# Side-chain chemistry at a nanobody–antitoxin interface

The largely helical site examined on this bacterial antitoxin posed a mixed chemical problem, because nonpolar side chains lay among acidic and basic ones. A binder had to cover the former without burying the latter away from water or a polar partner. All structures and binding outcomes described here came from computation rather than measurement.

The target sequence was: MTTWRRKSKGDARALIGELKDNLYYLDMVAEDGVPLATVVSKLSIDEYKRLRNAGYAFDALKRQKIADYESLKGTDLSSWAGKSTEELIDSIFDKLNMLKIKFPHVAESDKYRWNVRVENIRKRIWLLLKHVGA

The starting binder, a 117-residue nanobody, was: QVQLVESGGGLVQAGGSLRLSCAASGITISLFNMAWYRQDPGKQRALVARITYLGRTNYDDSVKGRFTISRDNAKNTVHLQMNSLKPEDTAVYYCNARDPLSGKDYWGQGTQVTVSS

Structure prediction before any mutation:
Amino acid sequence: MTTWRRKSKGDARALIGELKDNLYYLDMVAEDGVPLATVVSKLSIDEYKRLRNAGYAFDALKRQKIADYESLKGTDLSSWAGKSTEELIDSIFDKLNMLKIKFPHVAESDKYRWNVRVENIRKRIWLLLKHVGA
Amino acid sequence: QVQLVESGGGLVQAGGSLRLSCAASGITISLFNMAWYRQDPGKQRALVARITYLGRTNYDDSVKGRFTISRDNAKNTVHLQMNSLKPEDTAVYYCNARDPLSGKDYWGQGTQVTVSS
Repeated sequence: MTTWRRKSKGDARALIGELKDNLYYLDMVAEDGVPLATVVSKLSIDEYKRLRNAGYAFDALKRQKIADYESLKGTDLSSWAGKSTEELIDSIFDKLNMLKIKFPHVAESDKYRWNVRVENIRKRIWLLLKHVGA
Repeated sequence: QVQLVESGGGLVQAGGSLRLSCAASGITISLFNMAWYRQDPGKQRALVARITYLGRTNYDDSVKGRFTISRDNAKNTVHLQMNSLKPEDTAVYYCNARDPLSGKDYWGQGTQVTVSS
């Protein structure tokens, strides 16, 4: 068994773990009414950034394109059918990063529709987890 | 087609226990938020317990410490262990599955729980 194969498997688990941890906190906001302010500092993009900087091939998690799932039909995510794993991962972490950067500076403004932004991230993480079988 | 089938309801004396089961077909529950709701005559369904696809649980305050929701993704089942039952726990209990992506709800037909004093 090669060191490369062990490292790549560990990297995949680390990324999926980060996504699940972020989803856990965002679910508390969306479902339990936990204020976003109390969890925003706990959201993490660190494993994603490390892997991106190291040239990790995100499509290695699942090489097939995102399927046209029945649960996508009629939703705002229906356009993700046919897109790559990497495209979805990048979209998730771009939205997470933007949330972490903007929220501390734009306190309490309904203009930014934070509940909609949280929901958009949650749905994309859920879709990724469904797609890769995690 | 999606089906949720509840079982394990019935008549039990106060202080007793029941274990409700919900068997799912037509969906793979590992990707669904699962819940138990109760309905009293003339009232809307009320959340009793919820377990997310990541395993996070939430309970109505009136059942905390007495009821436990659990999921068995391998058997495609969800359970509600009901301990220290009280007459006020008497209701029809419904299994619910919610698709986190679409928000679509699926419901069982309900199982009667009756707790005698």

Residues were numbered sequentially along each chain, not by an antibody scheme. All mutations were in the nanobody, mainly as changes to its binding loops (CDRs), and each mutant was compared with the best design so far, the current lead. The starting design had no reliable modelled pose.

## The three binding loops

The first mutant combined arginine 50 to glycine, leucine 54 to tyrosine, proline 100 to methionine and serine 102 to threonine, and predicted binding was diminished. Neither design docked convincingly, so contacts offered no explanation.

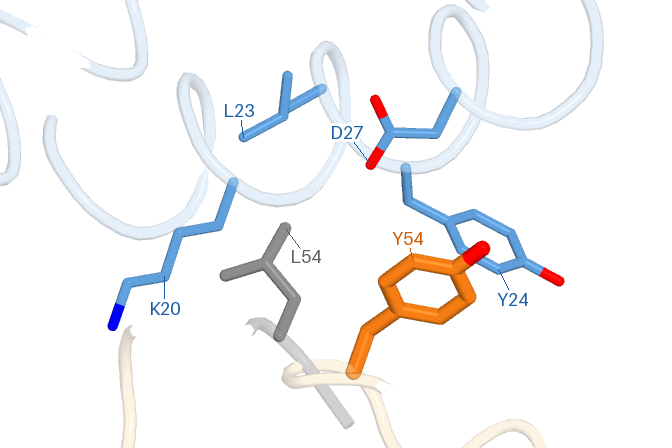
Leucine 54 to tyrosine is shown with target Lys20, Leu23, Tyr24 and Asp27; in close-ups the old side chain is gray, the new one orange and target residues blue. Here and below, any dashes link polar atoms that lie close in one sampled model; some don't hold up in repeat predictions, and the text doesn't count them.

Leucine 31 to tyrosine, in CDR1, stabilized the modelled complex and became the current lead. A credible pose emerged, with the new ring against target Lys130. The long hydrocarbon stem of lysine plausibly offered a good surface for an aromatic side chain.

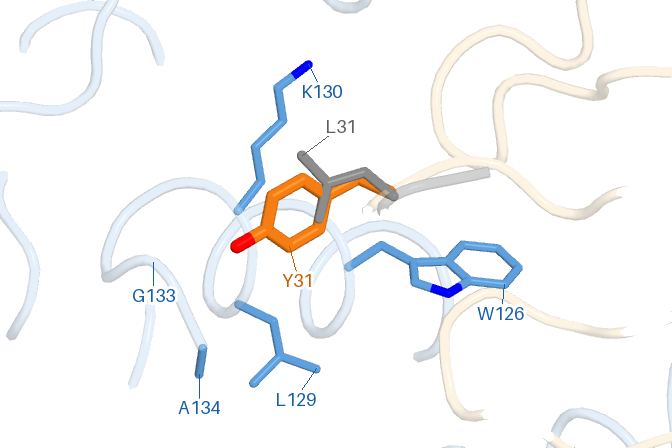
Leucine 31 to tyrosine is shown with target Trp126, Leu129 and Lys130.

With leucine 54 to valine, in CDR2, the nanobody was expected to bind about as tightly as the current lead, which was retained. Leucine had rested on target Lys20 and Leu23; valine kept these and added Tyr24. Either aliphatic shape apparently sufficed.

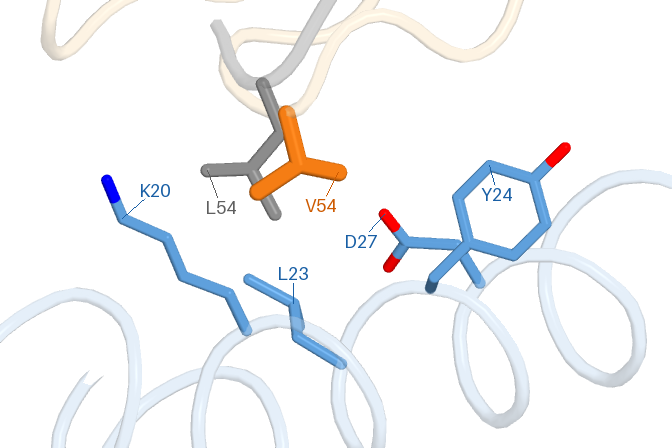
Leucine 54 to valine is shown with target Lys20, Leu23, Tyr24 and Asp27.

Together, serine 30 to arginine, arginine 56 to tyrosine, asparagine 58 to lysine and leucine 101 to isoleucine outperformed the current lead in predicted binding, and all were carried forward. Where serine had lacked a steady partner, Arg30 hydrogen-bonded to the backbone of target Gly133. Tyr56 kept only Tyr24, giving up arginine's packing on target Asp27 and Met28 and its salt bridges to Glu31 and Asp32.

Lys58, whose predecessor had only grazed target Asp32, formed a salt bridge with it and bonded to the Glu31 backbone. Ile101 left target Lys123 but stayed on Ser71, Trp126 and Leu127. The acidic patch thus kept a cationic partner, although no single mutation could be credited.

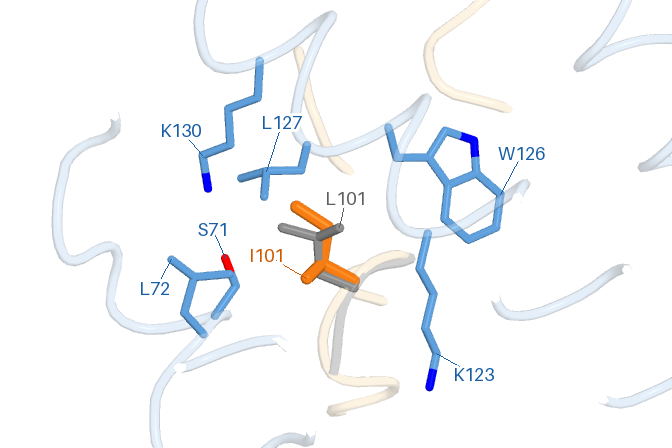
Leucine 101 to isoleucine is shown with target Ser71, Lys123, Trp126 and Leu127.

Applied jointly, arginine 30 to phenylalanine, tyrosine 56 to arginine, lysine 58 to tyrosine and isoleucine 101 to leucine strongly disfavored predicted binding and were discarded. No dependable pose remained. Removing the polar contacts of binder positions 30 and 58 may have contributed.

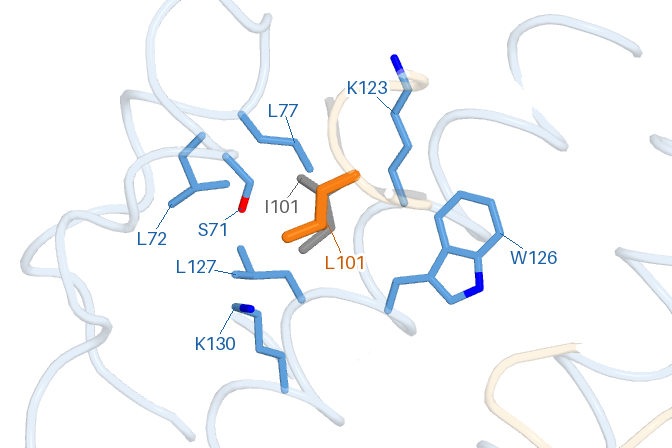
Isoleucine 101 to leucine is shown with target Ser71, Leu77, Trp126 and Leu127.

## CDR2 and the surface around target Trp126

When tyrosine 56 to tryptophan was applied, the modelled association strengthened, giving a new lead. Tyrosine had touched only target Tyr24, whereas the larger indole also covered Lys20 and Leu23. Nearby, binder Tyr53 exchanged packing on target Leu129 for hydrogen bonds to the backbone of Trp126 and Lys130, and binder Leu54 reached Trp126. The broader ring seemed to seat the whole loop better.

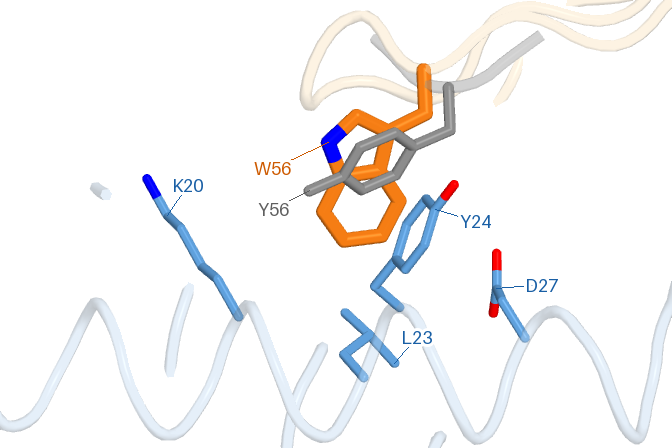
Tyrosine 56 to tryptophan is shown with target Lys20, Leu23 and Tyr24.

The next mutant carried arginine 50 to glycine, leucine 54 to lysine, aspartate 99 to lysine and isoleucine 101 to threonine; computed binding was greatly diminished. It could not be placed reliably. In the current lead, Arg50 paired with target Asp27, Leu54 lay on Lys20 and Trp126, Asp99 hydrogen-bonded to Ser71, and Ile101 spanned Ser71, Trp126, Leu127 and Lys130. Charge pairing and nonpolar cover had been altered together, so their effects were inseparable.

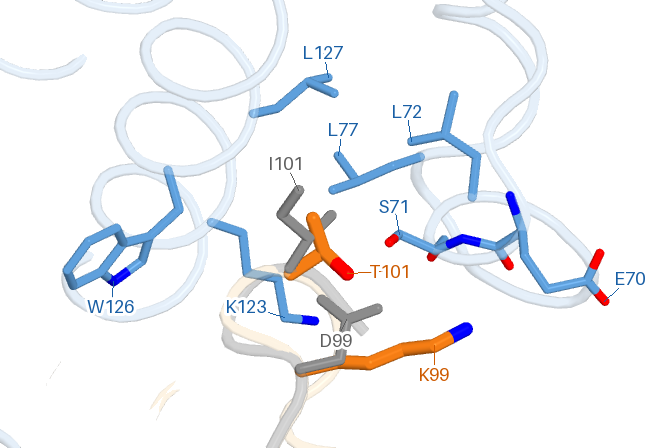
Isoleucine 101 to threonine and aspartate 99 to lysine are overlaid on the earlier pose, with target Ser71, Trp126 and Leu127.

Asparagine 33 to isoleucine, in CDR1, severely destabilized the predicted complex. Isoleucine packed against target Trp126, which asparagine had merely brushed. However, binder Tyr53 lost its hydrogen bonds and returned to target Leu129, while binder Leu54 left Trp126. The local gain apparently came at the expense of neighboring CDR2.

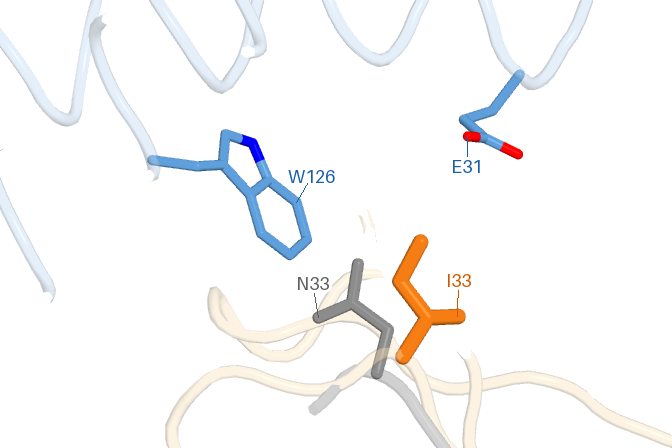
Asparagine 33 to isoleucine is shown with target Glu31 and Trp126.

A mutant with tyrosine 31 to proline, aspartate 99 to tyrosine, proline 100 to alanine and isoleucine 101 to lysine was expected to bind far more weakly. No trustworthy pose was found. It removed the ring on target Lys130, the carboxylate at Ser71 and the proline on Trp126, and put a charge in place of a nonpolar contact. Any of these could have mattered.

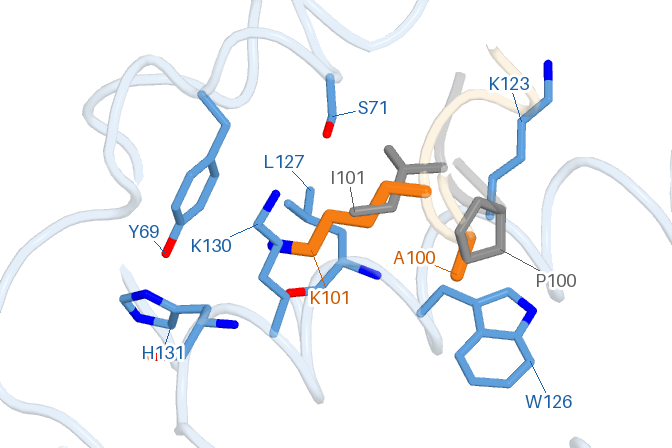
Isoleucine 101 to lysine and proline 100 to alanine are overlaid on the earlier pose, with target Ser71, Lys123, Trp126 and Lys130.

## CDR3 and the framing residues of CDR1

Isoleucine 101 to leucine, made alone, left the current lead the better predicted binder. Leucine kept target Ser71, Trp126 and Leu127 but missed Lys130. The hydrogen bonds from binder Asp99 to target Ser71 and binder Tyr53 to target Lys130 also disappeared, as did binder Leu54's contact with Trp126. Since the side chains are isomers, branching close to the backbone probably mattered.

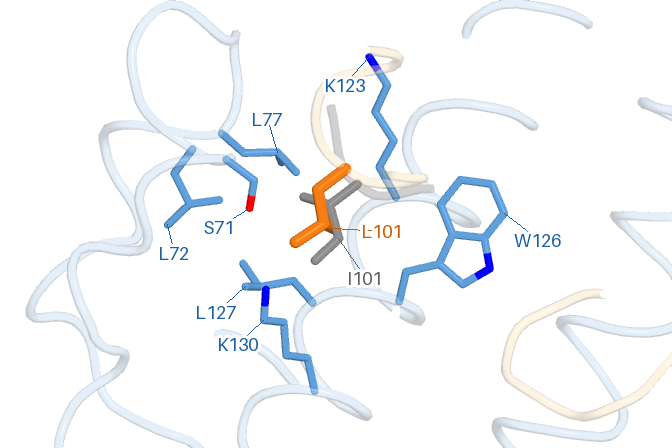
Isoleucine 101 to leucine is shown with target Ser71, Trp126, Leu127 and Lys130.

Asparagine 33 to aspartate disfavored binding in the model. The faint contact with target Trp126 vanished, and binder Tyr53 and Leu54 suffered the same losses as with isoleucine. Because both a nonpolar and a charged replacement had this effect, the neutral amide may have helped organize the loops.

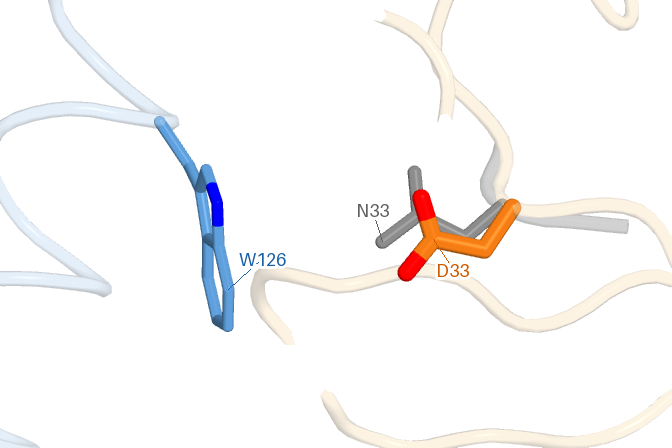
Asparagine 33 to aspartate is shown with target Trp126.

When tyrosine 31 to proline, tryptophan 56 to arginine and isoleucine 101 to leucine were combined, the predicted association weakened sharply. The pose shifted, and Pro31 traded packing on target Lys130 for a backbone hydrogen bond to Trp126. Arg56 left target Lys20 and Leu23, kept Tyr24, and gained Met28 and a salt bridge to Asp32. Leu101 moved from target Leu127 and Lys130 toward Leu72, Leu77 and Lys123.

Binder Tyr53 and Leu54 settled on target Leu23, losing their hydrogen bonds and Trp126 packing, respectively. The new contacts seemingly could not make up for the old arrangement.

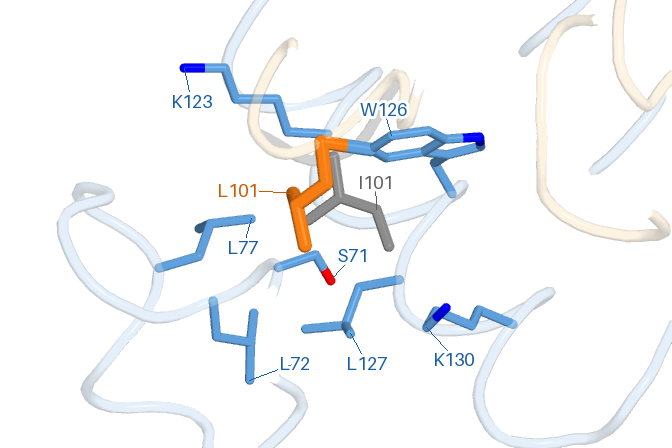
Isoleucine 101 to leucine is shown with target Ser71, Leu72, Leu77, Lys123 and Trp126.

## CDR2 and the charged surfaces

Glycine 55 to arginine was examined next, and predicted binding was essentially unaffected, so the current lead stood. Neither residue engaged the target steadily, suggesting that the added charge faced solvent.

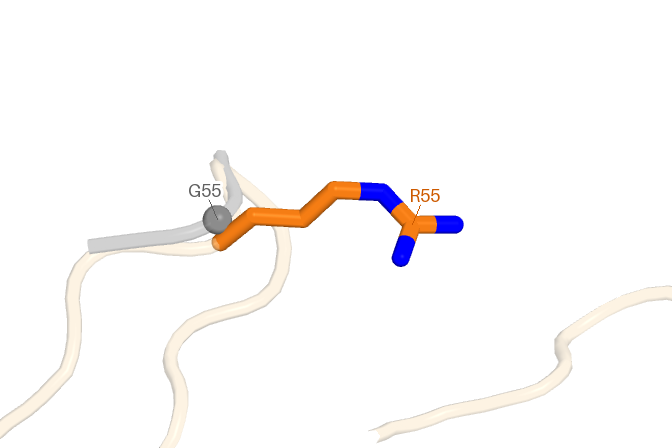
Glycine 55 to arginine is shown, with no target residue near enough to be drawn.

Lysine 58 to valine destabilized the computed complex. Valine still touched target Asp32 but could supply neither the salt bridge nor the hydrogen bond to the Glu31 backbone. Binder Tyr53, Leu54 and Trp56 also lost their hold on target Lys130, Trp126 and Leu23, respectively. Nonpolar contact appeared a poor substitute for charge pairing.

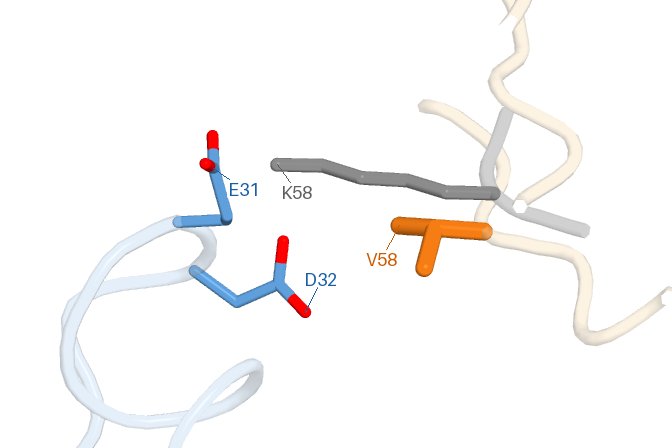
Lysine 58 to valine is shown with target Glu31 and Asp32.

The arginine 50 to isoleucine mutant was expected to bind much more weakly than the current lead. A salt bridge to target Asp27 gave way to a glancing contact with Glu31. Binder Tyr53 lost its hydrogen bonds and Leu54 left target Trp126, while these residues and binder Trp56 found new packing on target Leu129, Leu23 and Glu31, respectively. The long cation had probably anchored CDR2.

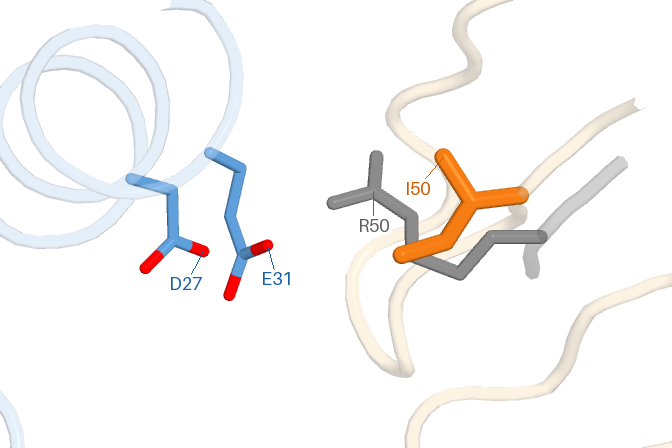
Arginine 50 to isoleucine is shown with target Asp27 and Glu31.

With tyrosine 31 to tryptophan, leucine 54 to glutamate and glycine 55 to arginine, the current lead was outperformed in predicted binding and replaced. Trp31 extended tyrosine's contact with target Lys130 to Trp126 and Leu129, and its backbone hydrogen-bonded to Trp126. Glu54 stayed against target Lys20, without a salt bridge, and exchanged Trp126 for Leu23 and Leu129. Arg55 again had no steady partner.

Binder Arg30 now bonded to the backbone of target Ala134 but approached the like-charged Lys20, and binder Thr52 met target Glu31. Binder Tyr53 lost its bond to target Lys130, and binder Trp56 left Lys20 and Leu23. Since the position 55 mutation had been neutral alone, the gain probably arose at 31, 54 or both.

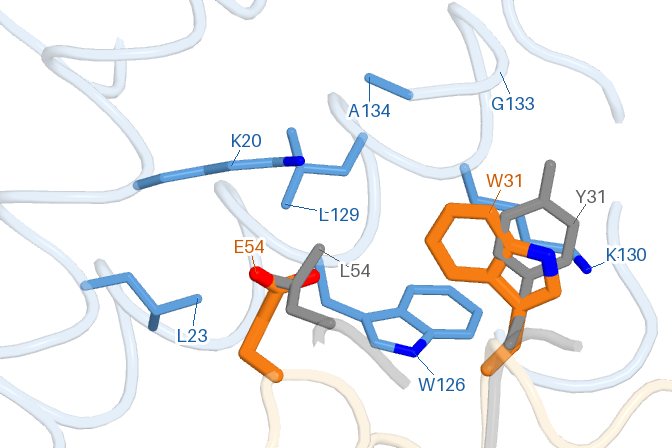
Leucine 54 to glutamate and tyrosine 31 to tryptophan are shown with target Lys20, Leu23, Trp126, Leu129 and Lys130.

## The assembled interface

This last mutant was the best overall, with a confidently modelled interface and far better predicted binding than the start.

Its sequence was: QVQLVESGGGLVQAGGSLRLSCAASGITIRWFNMAWYRQDPGKQRALVARITYERWTKYDDSVKGRFTISRDNAKNTVHLQMNSLKPEDTAVYYCNARDPISGKDYWGQGTQVTVSS

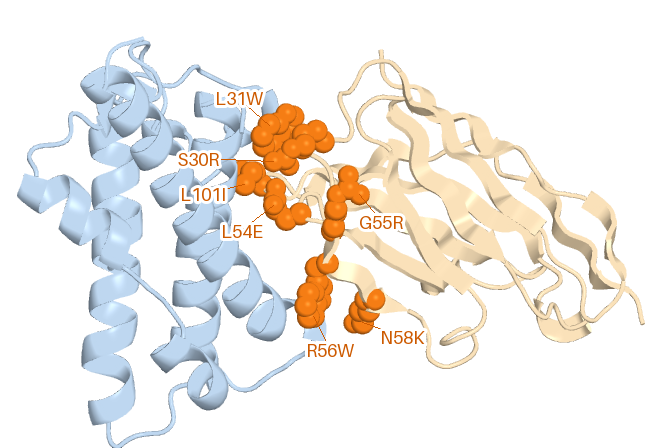
The whole final complex is shown with the target pale blue, the binder pale orange and side chains differing from the start as orange spheres.

The predictions favored surrounding target Trp126 with binder Trp31, Tyr53, Pro100 and Ile101. Position 31 suited an aromatic ring against target Lys130, and position 101 suited isoleucine over leucine, beside the hydrogen bond from binder Asp99 to target Ser71. Position 56 favored tryptophan, which finally covered target Tyr24, Met28 and the adjacent acidic residues.

Those acids favored cations at binder positions 50 and 58, although in the final model only Arg50 kept a salt bridge, now to target Glu31. Positions 54 and 55 appeared more permissive. The predictions argued against aliphatic replacements for those cations, against exchanging binder Asn33 for isoleucine or aspartate, and against gaining a local contact at the cost of the fit around target Trp126.